Designing a minibinder against a PaaI family thioesterase

The surface that the binder covered ran across a strand of the target, onto the helices beside it and out to some nearby loops. It mixed small and medium hydrophobic side chains with arginines around the edge. The target was a PaaI family thioesterase from a Betaproteobacteria bacterium, and the binder was a helical protein of 75 residues. Nothing was measured at the bench: every structure and every effect on binding came from a model.

The target sequence was: MARALGVRLTSLGRRRVRAELRVKPMHMNRTGRVNGGALMAFADVLGAAGTVANLPPGYRTATLESKTNFFAAGTGPVLKAVSVPLHIGRTTMVWQTTIRNQDGRAVAIVTQTQIVIPGEAAGKNKPEGERRKAEGERAGIGAKRR

The starting binder was: NIKEELDDLFLELAIGEMSSDEFISELKQLLSQGMDPDEAEKAIKKLKDAENNGVSASDIAFEALRIVEKYEENQ

The two are predicted to dock like this:
């Protein structure tokens, strides 16, 4: 979803995530404004990234709840977002993301609760026969970069 | 640059497109291709030791970021 959406992280930290959305025609309403759903999807990526940055080994996350307040029309060519934690706990983390136009005007604010769940084991949902540890280290050489 | 590619890898981890093991493997490859061989080898050894000690993928990512920032300062 993030790749298709056009989101790029610009700063990653345990207490702050910054990202940009490159606005494309697929993001826009007929009125020339960025779709509210695109803004919500953009913010979700930052909250997920912030949560993953704080996950202990063997845990995963999912979005439990997200609320958006829209202040102004989103406009291109780039939207900018900053997410900061309101709560980093053992079972939940709450992130607040502010999305701004390139000129700095606030477009939306999103408050999002991520649940922290015992993770899927690396081998539980893997294709049969996959080897992770040693093969992953050696198989990391080459053209798999994107 | 290395930092941008690392950010892209972390995003794939965060959105569930990449497992922790895949992320660490791709991260090692990124360092190997983006740094001088001797510096890459030292960096990869640090990350491998962290992995063997049960350090989370995110903590490994932050150590890699610190290594990359230091490497770029010395260029």
């Amino acid at each position: 979803m993030a790749r298709a959406l056009g989101v790029r992280l610009t700063s990653l930290g345990r207490r702050r995530v910054r990202a940009e959305l490159r606005v494309k025609p697929m993001h826009m309403n007929r009125t020339g404004r960025v779709n509210g759903g695109a803004l919500m999807a953009f913010a979700d990526v930052l909250g997920a990234a912030g949560t993953v940055a704080n996950l202990p080994p063997g845990y995963r996350t999912a979005t439990l709840e997200s609320k958006t307040n829209f202040f102004a029309a989103g406009t291109g060519p780039v939207l900018k977002a900053v997410s900061v934690p309101l709560h980093i706990g053992r079972t939940t983390m709450v992130w607040q993301t502010t999305i701004r136009n390139q000129d700095g005007r606030a477009v939306a604010i999103v408050t999002q609760t991520q649940i922290v769940i015992p993770g899927e084991a690396a081998g539980k949902n893997k294709p049969e026969g996959e080897r992770r540890k040693a093969e992953g280290e050696r198989a990391g050489i080459g053209a798999k970069r994107r | 640059n290395i930092k941008e590619e690392l950010d892209d890898l972390f995003l794939e981890l965060a959105i569930g497109e990449m497992s922790s093991d895949e992320f660490i493997s791709e991260l090692k490859q990124l360092l190997s291709q983006g740094m001088d061989p001797d510096e890459a080898e030292k960096a990869i050894k640090k990350l491998k030791d962290a992995e063997n000690n049960g350090v989370s993928a995110s903590d490994i990512a932050f150590e890699a970021l610190r290594i990359v920032e230091k490497y770029e300062e010395n260029q």

At the start, the binder's first helix laid D7, F10, L11, L13, A14 and I15 against the target. Its fourth helix added S58, F62 and D59, which formed a salt bridge with target R14. Each design was made from the best one so far, which I will call the template.

The first design carried E26A, which made it a better predicted binder than the template. In the binder's second helix, E26 had only grazed target R145. The alanine made no lasting contact, and the pose shifted. Alanine suits a helix, but the contacts did not explain the gain. E26A was carried forward.

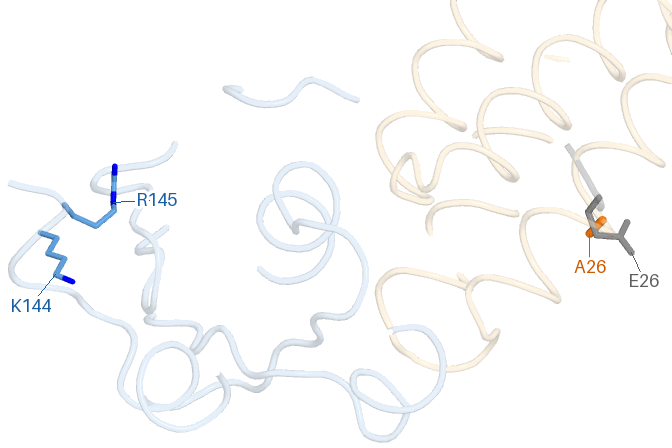
The E26A edit near target K144 and R145, with the old side chain in gray, the new one in orange and target residues in blue. The close-ups each come from a single predicted structure, whose polar contacts are dashed; the text follows the consensus of the predictions, so the two can differ.

For L11V, predicted binding was lower. In the binder's first helix, L11 had rested on target A2, V7, L9 and V45. Valine lost V7, and the pose shifted, bringing binder A14 against target A48. Being shorter and branched close to the backbone, valine probably filled this hydrophobic patch less well. The template kept its leucine.

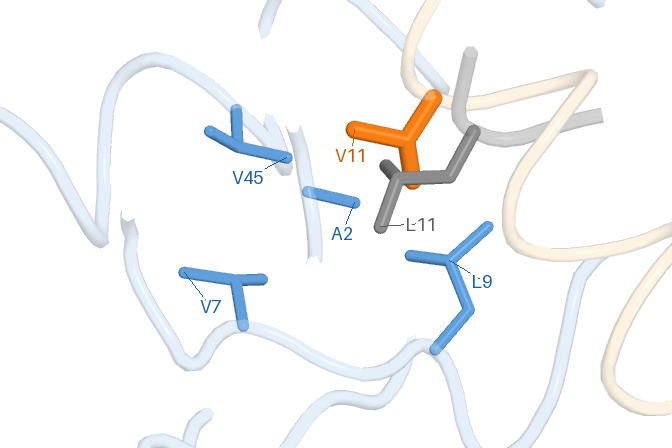
The L11V edit with target A2, V7, L9 and V45.

According to the prediction, F10L made the binder far worse at holding the target. The ring of F10, also in the first helix, had sat among target L12, A49, V52 and A53, spanning strand and helix. With leucine there, the model could not place the binder reliably. Hydrophobic character alone was apparently not enough, and the edit was dropped.

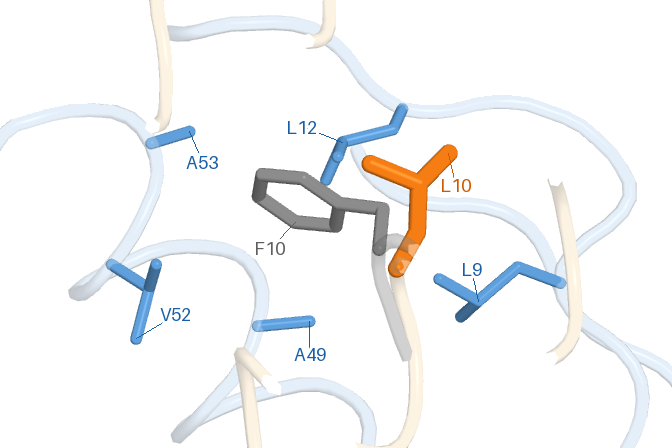
The F10L edit with target L9, L12, A49, V52 and A53.

Carrying F10V, the binder was expected to be far weaker than the template. Again no dependable pose emerged. Valine is smaller still, and presumably could not cover the space between target L12 and the helix bearing A49 and A53. F10 stayed.

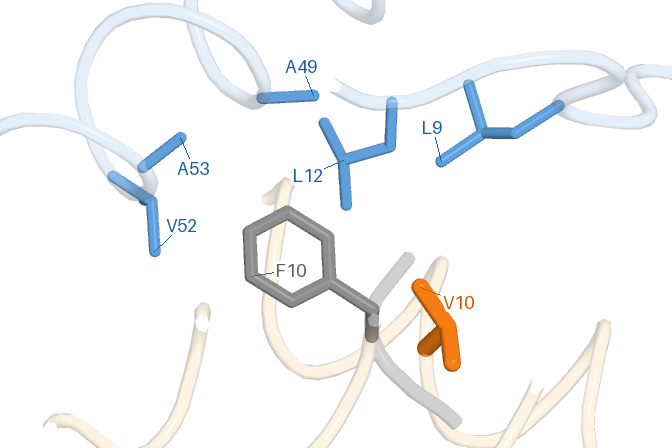
The F10V edit with target L9, L12, A49, V52 and A53.

Relative to the template, D8E+E17D+F62Y made a far poorer binder in the model. Binder D8, in the first helix, had brushed target R3, and E17, in a loop, had brushed target M1. F62 had lain against target L12, G13, R14 and A53. The new pose was too uncertain to read. Tyrosine's added hydroxyl may have fitted badly, but with the edits made together, none could be singled out. All were discarded.

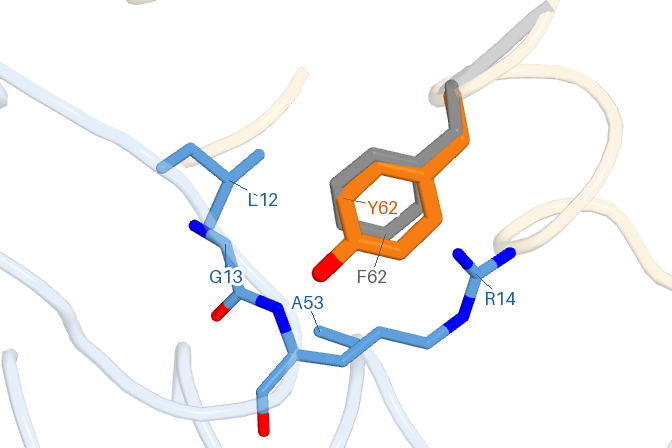
The F62Y edit, with the variant laid onto the earlier design's pose, beside target L12, G13, R14 and A53.

For F62M, computed binding was much lower. Methionine held on to target L12 and G13 but lost R14 and A53. As the pose shifted, binder L65 reached target L12, while binder S58 lost its hydrogen bond to the backbone of target A53. A flexible chain seemed a poor substitute for a broad, flat ring, which can lie close over a glycine. The template was unchanged.

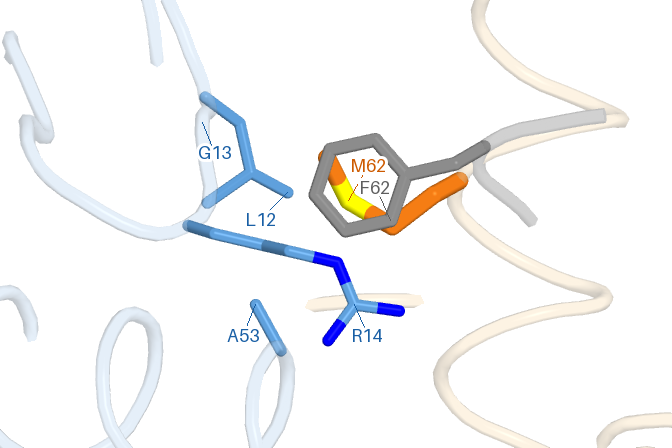
The F62M edit with target L12, G13, R14 and A53.

The prediction for G54M left the binder about as good at holding the target as before. In this binder loop, glycine and methionine alike only skimmed target P57. The larger side chain apparently found nothing to grip, and it was not adopted.

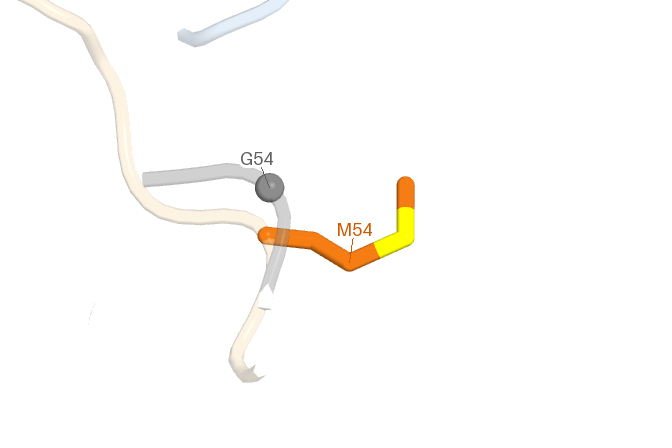
The G54M edit, with no target residue close enough to be drawn.

With F62E, the binder was predicted to be far weaker than the template. One might imagine a glutamate pairing with target R14, but it made no stable contact at all, and the binder took a different pose. Trading the ring for a charge probably removed the hydrophobic cover over target L12 and A53. F62 remained.

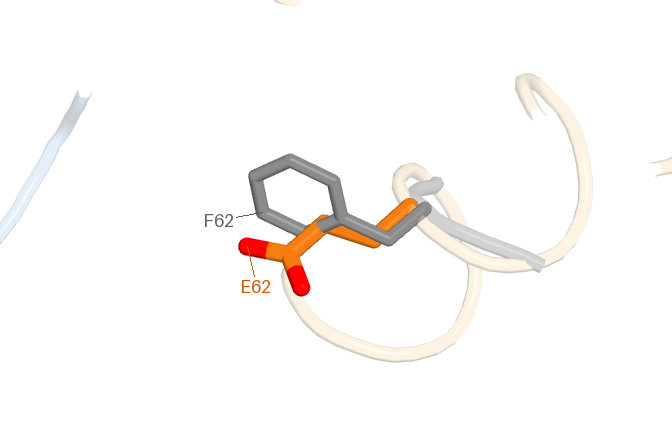
The F62E edit, with the old binder laid onto the new pose and no target residue close enough to be drawn.

Compared with the template, K3E gave a far poorer modelled binder. Near the start of the binder's first helix, K3 had made only glancing contact with target T10, and glutamate made none that lasted. Yet the pose shifted: binder D7 left target L9, and binder F10 slid off target A49 and V52 and onto L9. That displacement of F10 may account for the loss, though the contacts did not show why reversing this charge caused it. The edit was rejected.

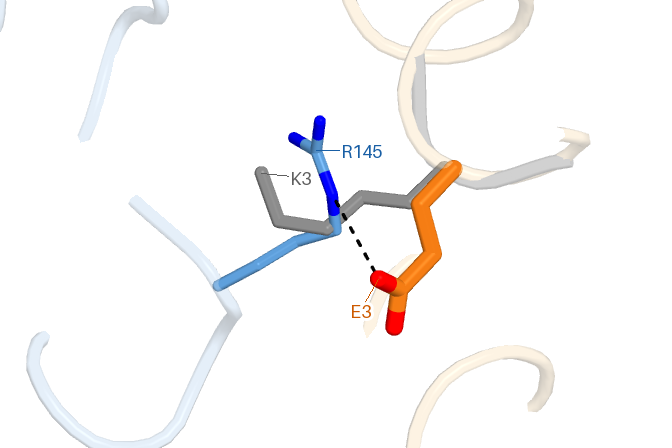
The K3E edit, with the old binder laid onto the new pose and target R145 drawn.

For D21N+P37K+S58A, predicted binding was higher. Binder positions 21 and 37, in the second and third helices, had no persistent target contact before or after. In the template, S58 had hydrogen-bonded to the backbone of target V52 and A53; alanine gave up those bonds but still nestled against A53. The bonds were thus dispensable in this combination. Replacing a proline and a serine may have steadied the helices, but no edit could be credited alone. This design became the template.

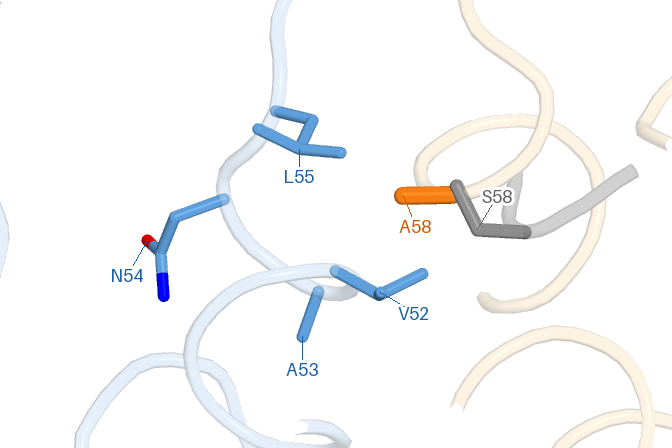
The S58A edit with target V52, A53, N54 and L55.

According to the model, F10W left the binder much worse at holding the target. Tryptophan kept the contacts with target L12, A49, V52 and A53, added L9, and hydrogen-bonded to the backbone of A49. The contacts therefore did not explain the loss. Perhaps the site matched phenylalanine so closely that a larger ring was strained there. The edit was not kept.

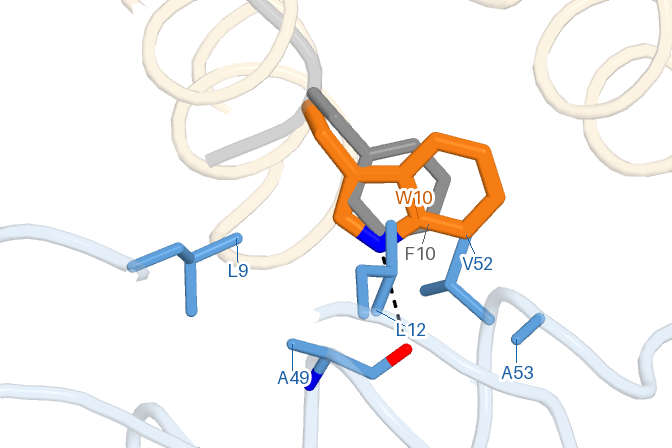
The F10W edit with target L9, L12, A49, V52 and A53.

Carrying L11G+E17L+N21D, the design was expected to bind far more weakly than the template. Binder L11 had been resting on target V7 and L9, whereas glycine hardly reached L9, and the pose shifted. Binder positions 17 and 21 had no regular contact either way. Glycine removes a side chain and tends to loosen a helix, so it was the likeliest cause, though it was not tested alone. The template stood.

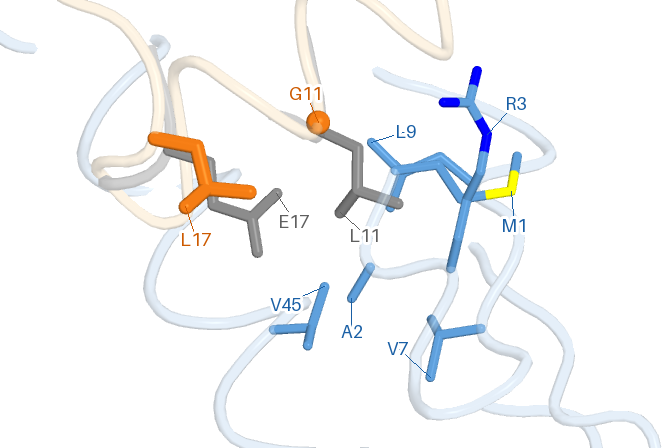
The L11G and E17L edits with target M1, A2, R3, V7, L9 and V45.

Relative to the template, L11K made a poorer predicted binder. Lysine left target V7 and lay along L9, T10 and L12, with a hydrogen bond to the backbone of T10. In the shifted pose, binder A14 met target L12 and binder I15 met target L9, but binder D7 lost L9, and F10 again lost target A49 and V52. The new contacts apparently did not make up for unseating the helix, and leucine was retained.

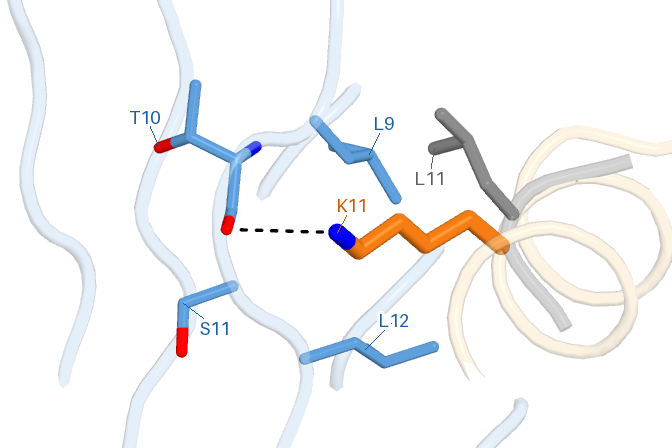
The L11K edit, with the old binder laid onto the new pose, beside target L9, T10, S11 and L12.

For G54S+A58G+F62G, modelled binding was far lower. Binder G54 had been at the fringe of target P57, A58 had touched target A53, and F62 had covered target L12 through R14 as well as A53. No trustworthy pose remained. Losing the ring fitted the earlier results at position 62, but the added glycines could also have weakened the fourth helix, and the effects could not be separated. None of these edits was kept.

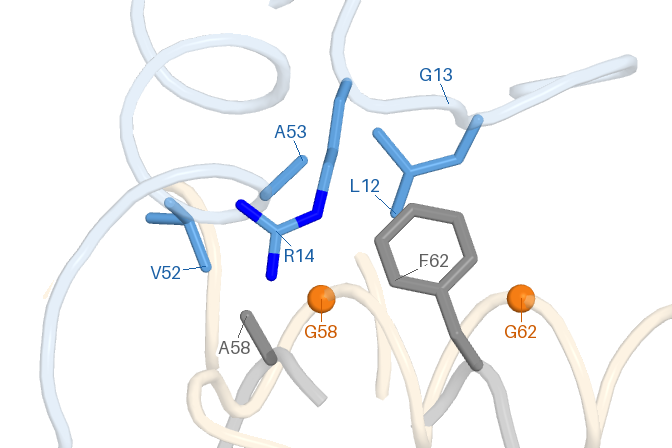
The F62G and A58G edits with target L12, G13, R14, V52 and A53.

In the prediction, F10H made the binder far worse at holding the target. Histidine touched only target L9, in a different pose, abandoning L12, A49, V52 and A53. Its ring is aromatic but smaller and more polar, which probably suited this hydrophobic site badly. Phenylalanine stayed in place.

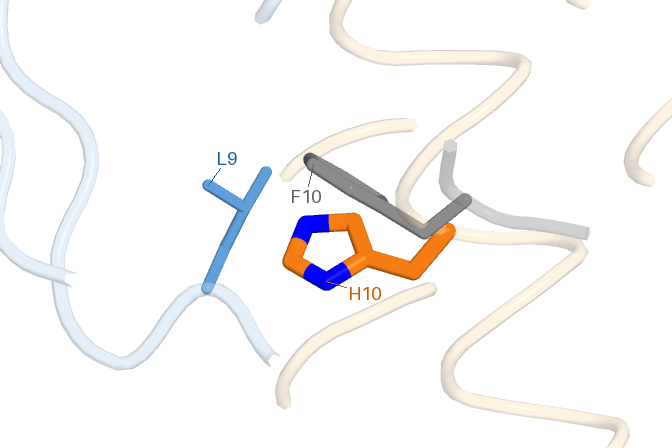
The F10H edit, with the old binder laid onto the new pose, beside target L9.

Carrying D7L, the binder was predicted to be stronger than the template. In the first helix, D7 had leaned on target L9 alone. Leucine extended along the strand over L9, T10 and L12, and as the pose shifted, binder D8 gained a salt bridge with target R8. A nonpolar side chain likely suited these leucines better than a carboxylate had. D7L was carried forward.

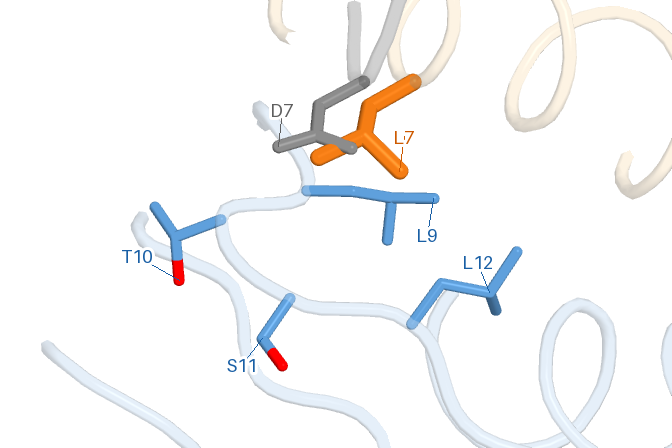
The D7L edit with target L9, T10, S11 and L12.

That design, D7L+D21N+E26A+P37K+S58A relative to the start, was the best overall. It was predicted to bind far better than the starting binder, and the model was confident of its interface.

Its sequence was: NIKEELLDLFLELAIGEMSSNEFISALKQLLSQGMDKDEAEKAIKKLKDAENNGVSAADIAFEALRIVEKYEENQ

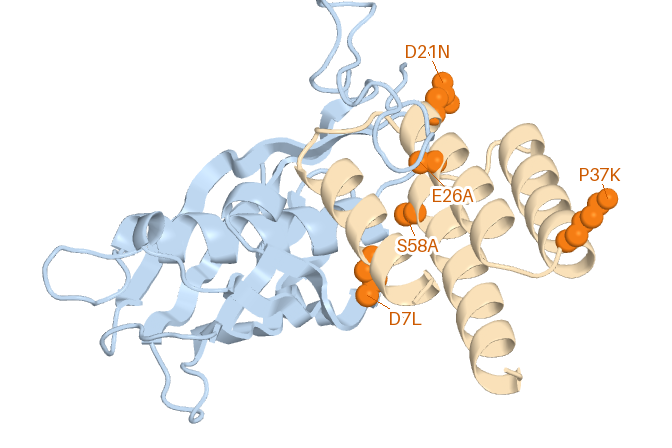
The whole final complex, with the target in pale blue, the binder in pale orange and the side chains that differ from the start as orange spheres.

So what did this target want? Above all, the predictions favored phenylalanine at binder positions 10 and 62, the first among target L12, A49, V52 and A53, and the second over target L12, G13, R14 and A53. They favored leucine at binder position 7, along the target strand, and at position 11, against target A2, V7, L9 and V45. Alanine served at binder position 58, without the serine's hydrogen bonds.

Around that core, the final model had binder E4 paired with target R8, D8 with target R3 and R8, E17 with target K124, and D59 with target R14, although none of these salt bridges was tested alone. The predictions argued against smaller, larger or more polar replacements for binder F10, against giving up the ring at F62, against shortening or charging L11, and against glutamate at position 3. They favored side chains that fitted the hydrophobic surface and kept F10 seated, and extra contacts alone did not ensure better predicted binding.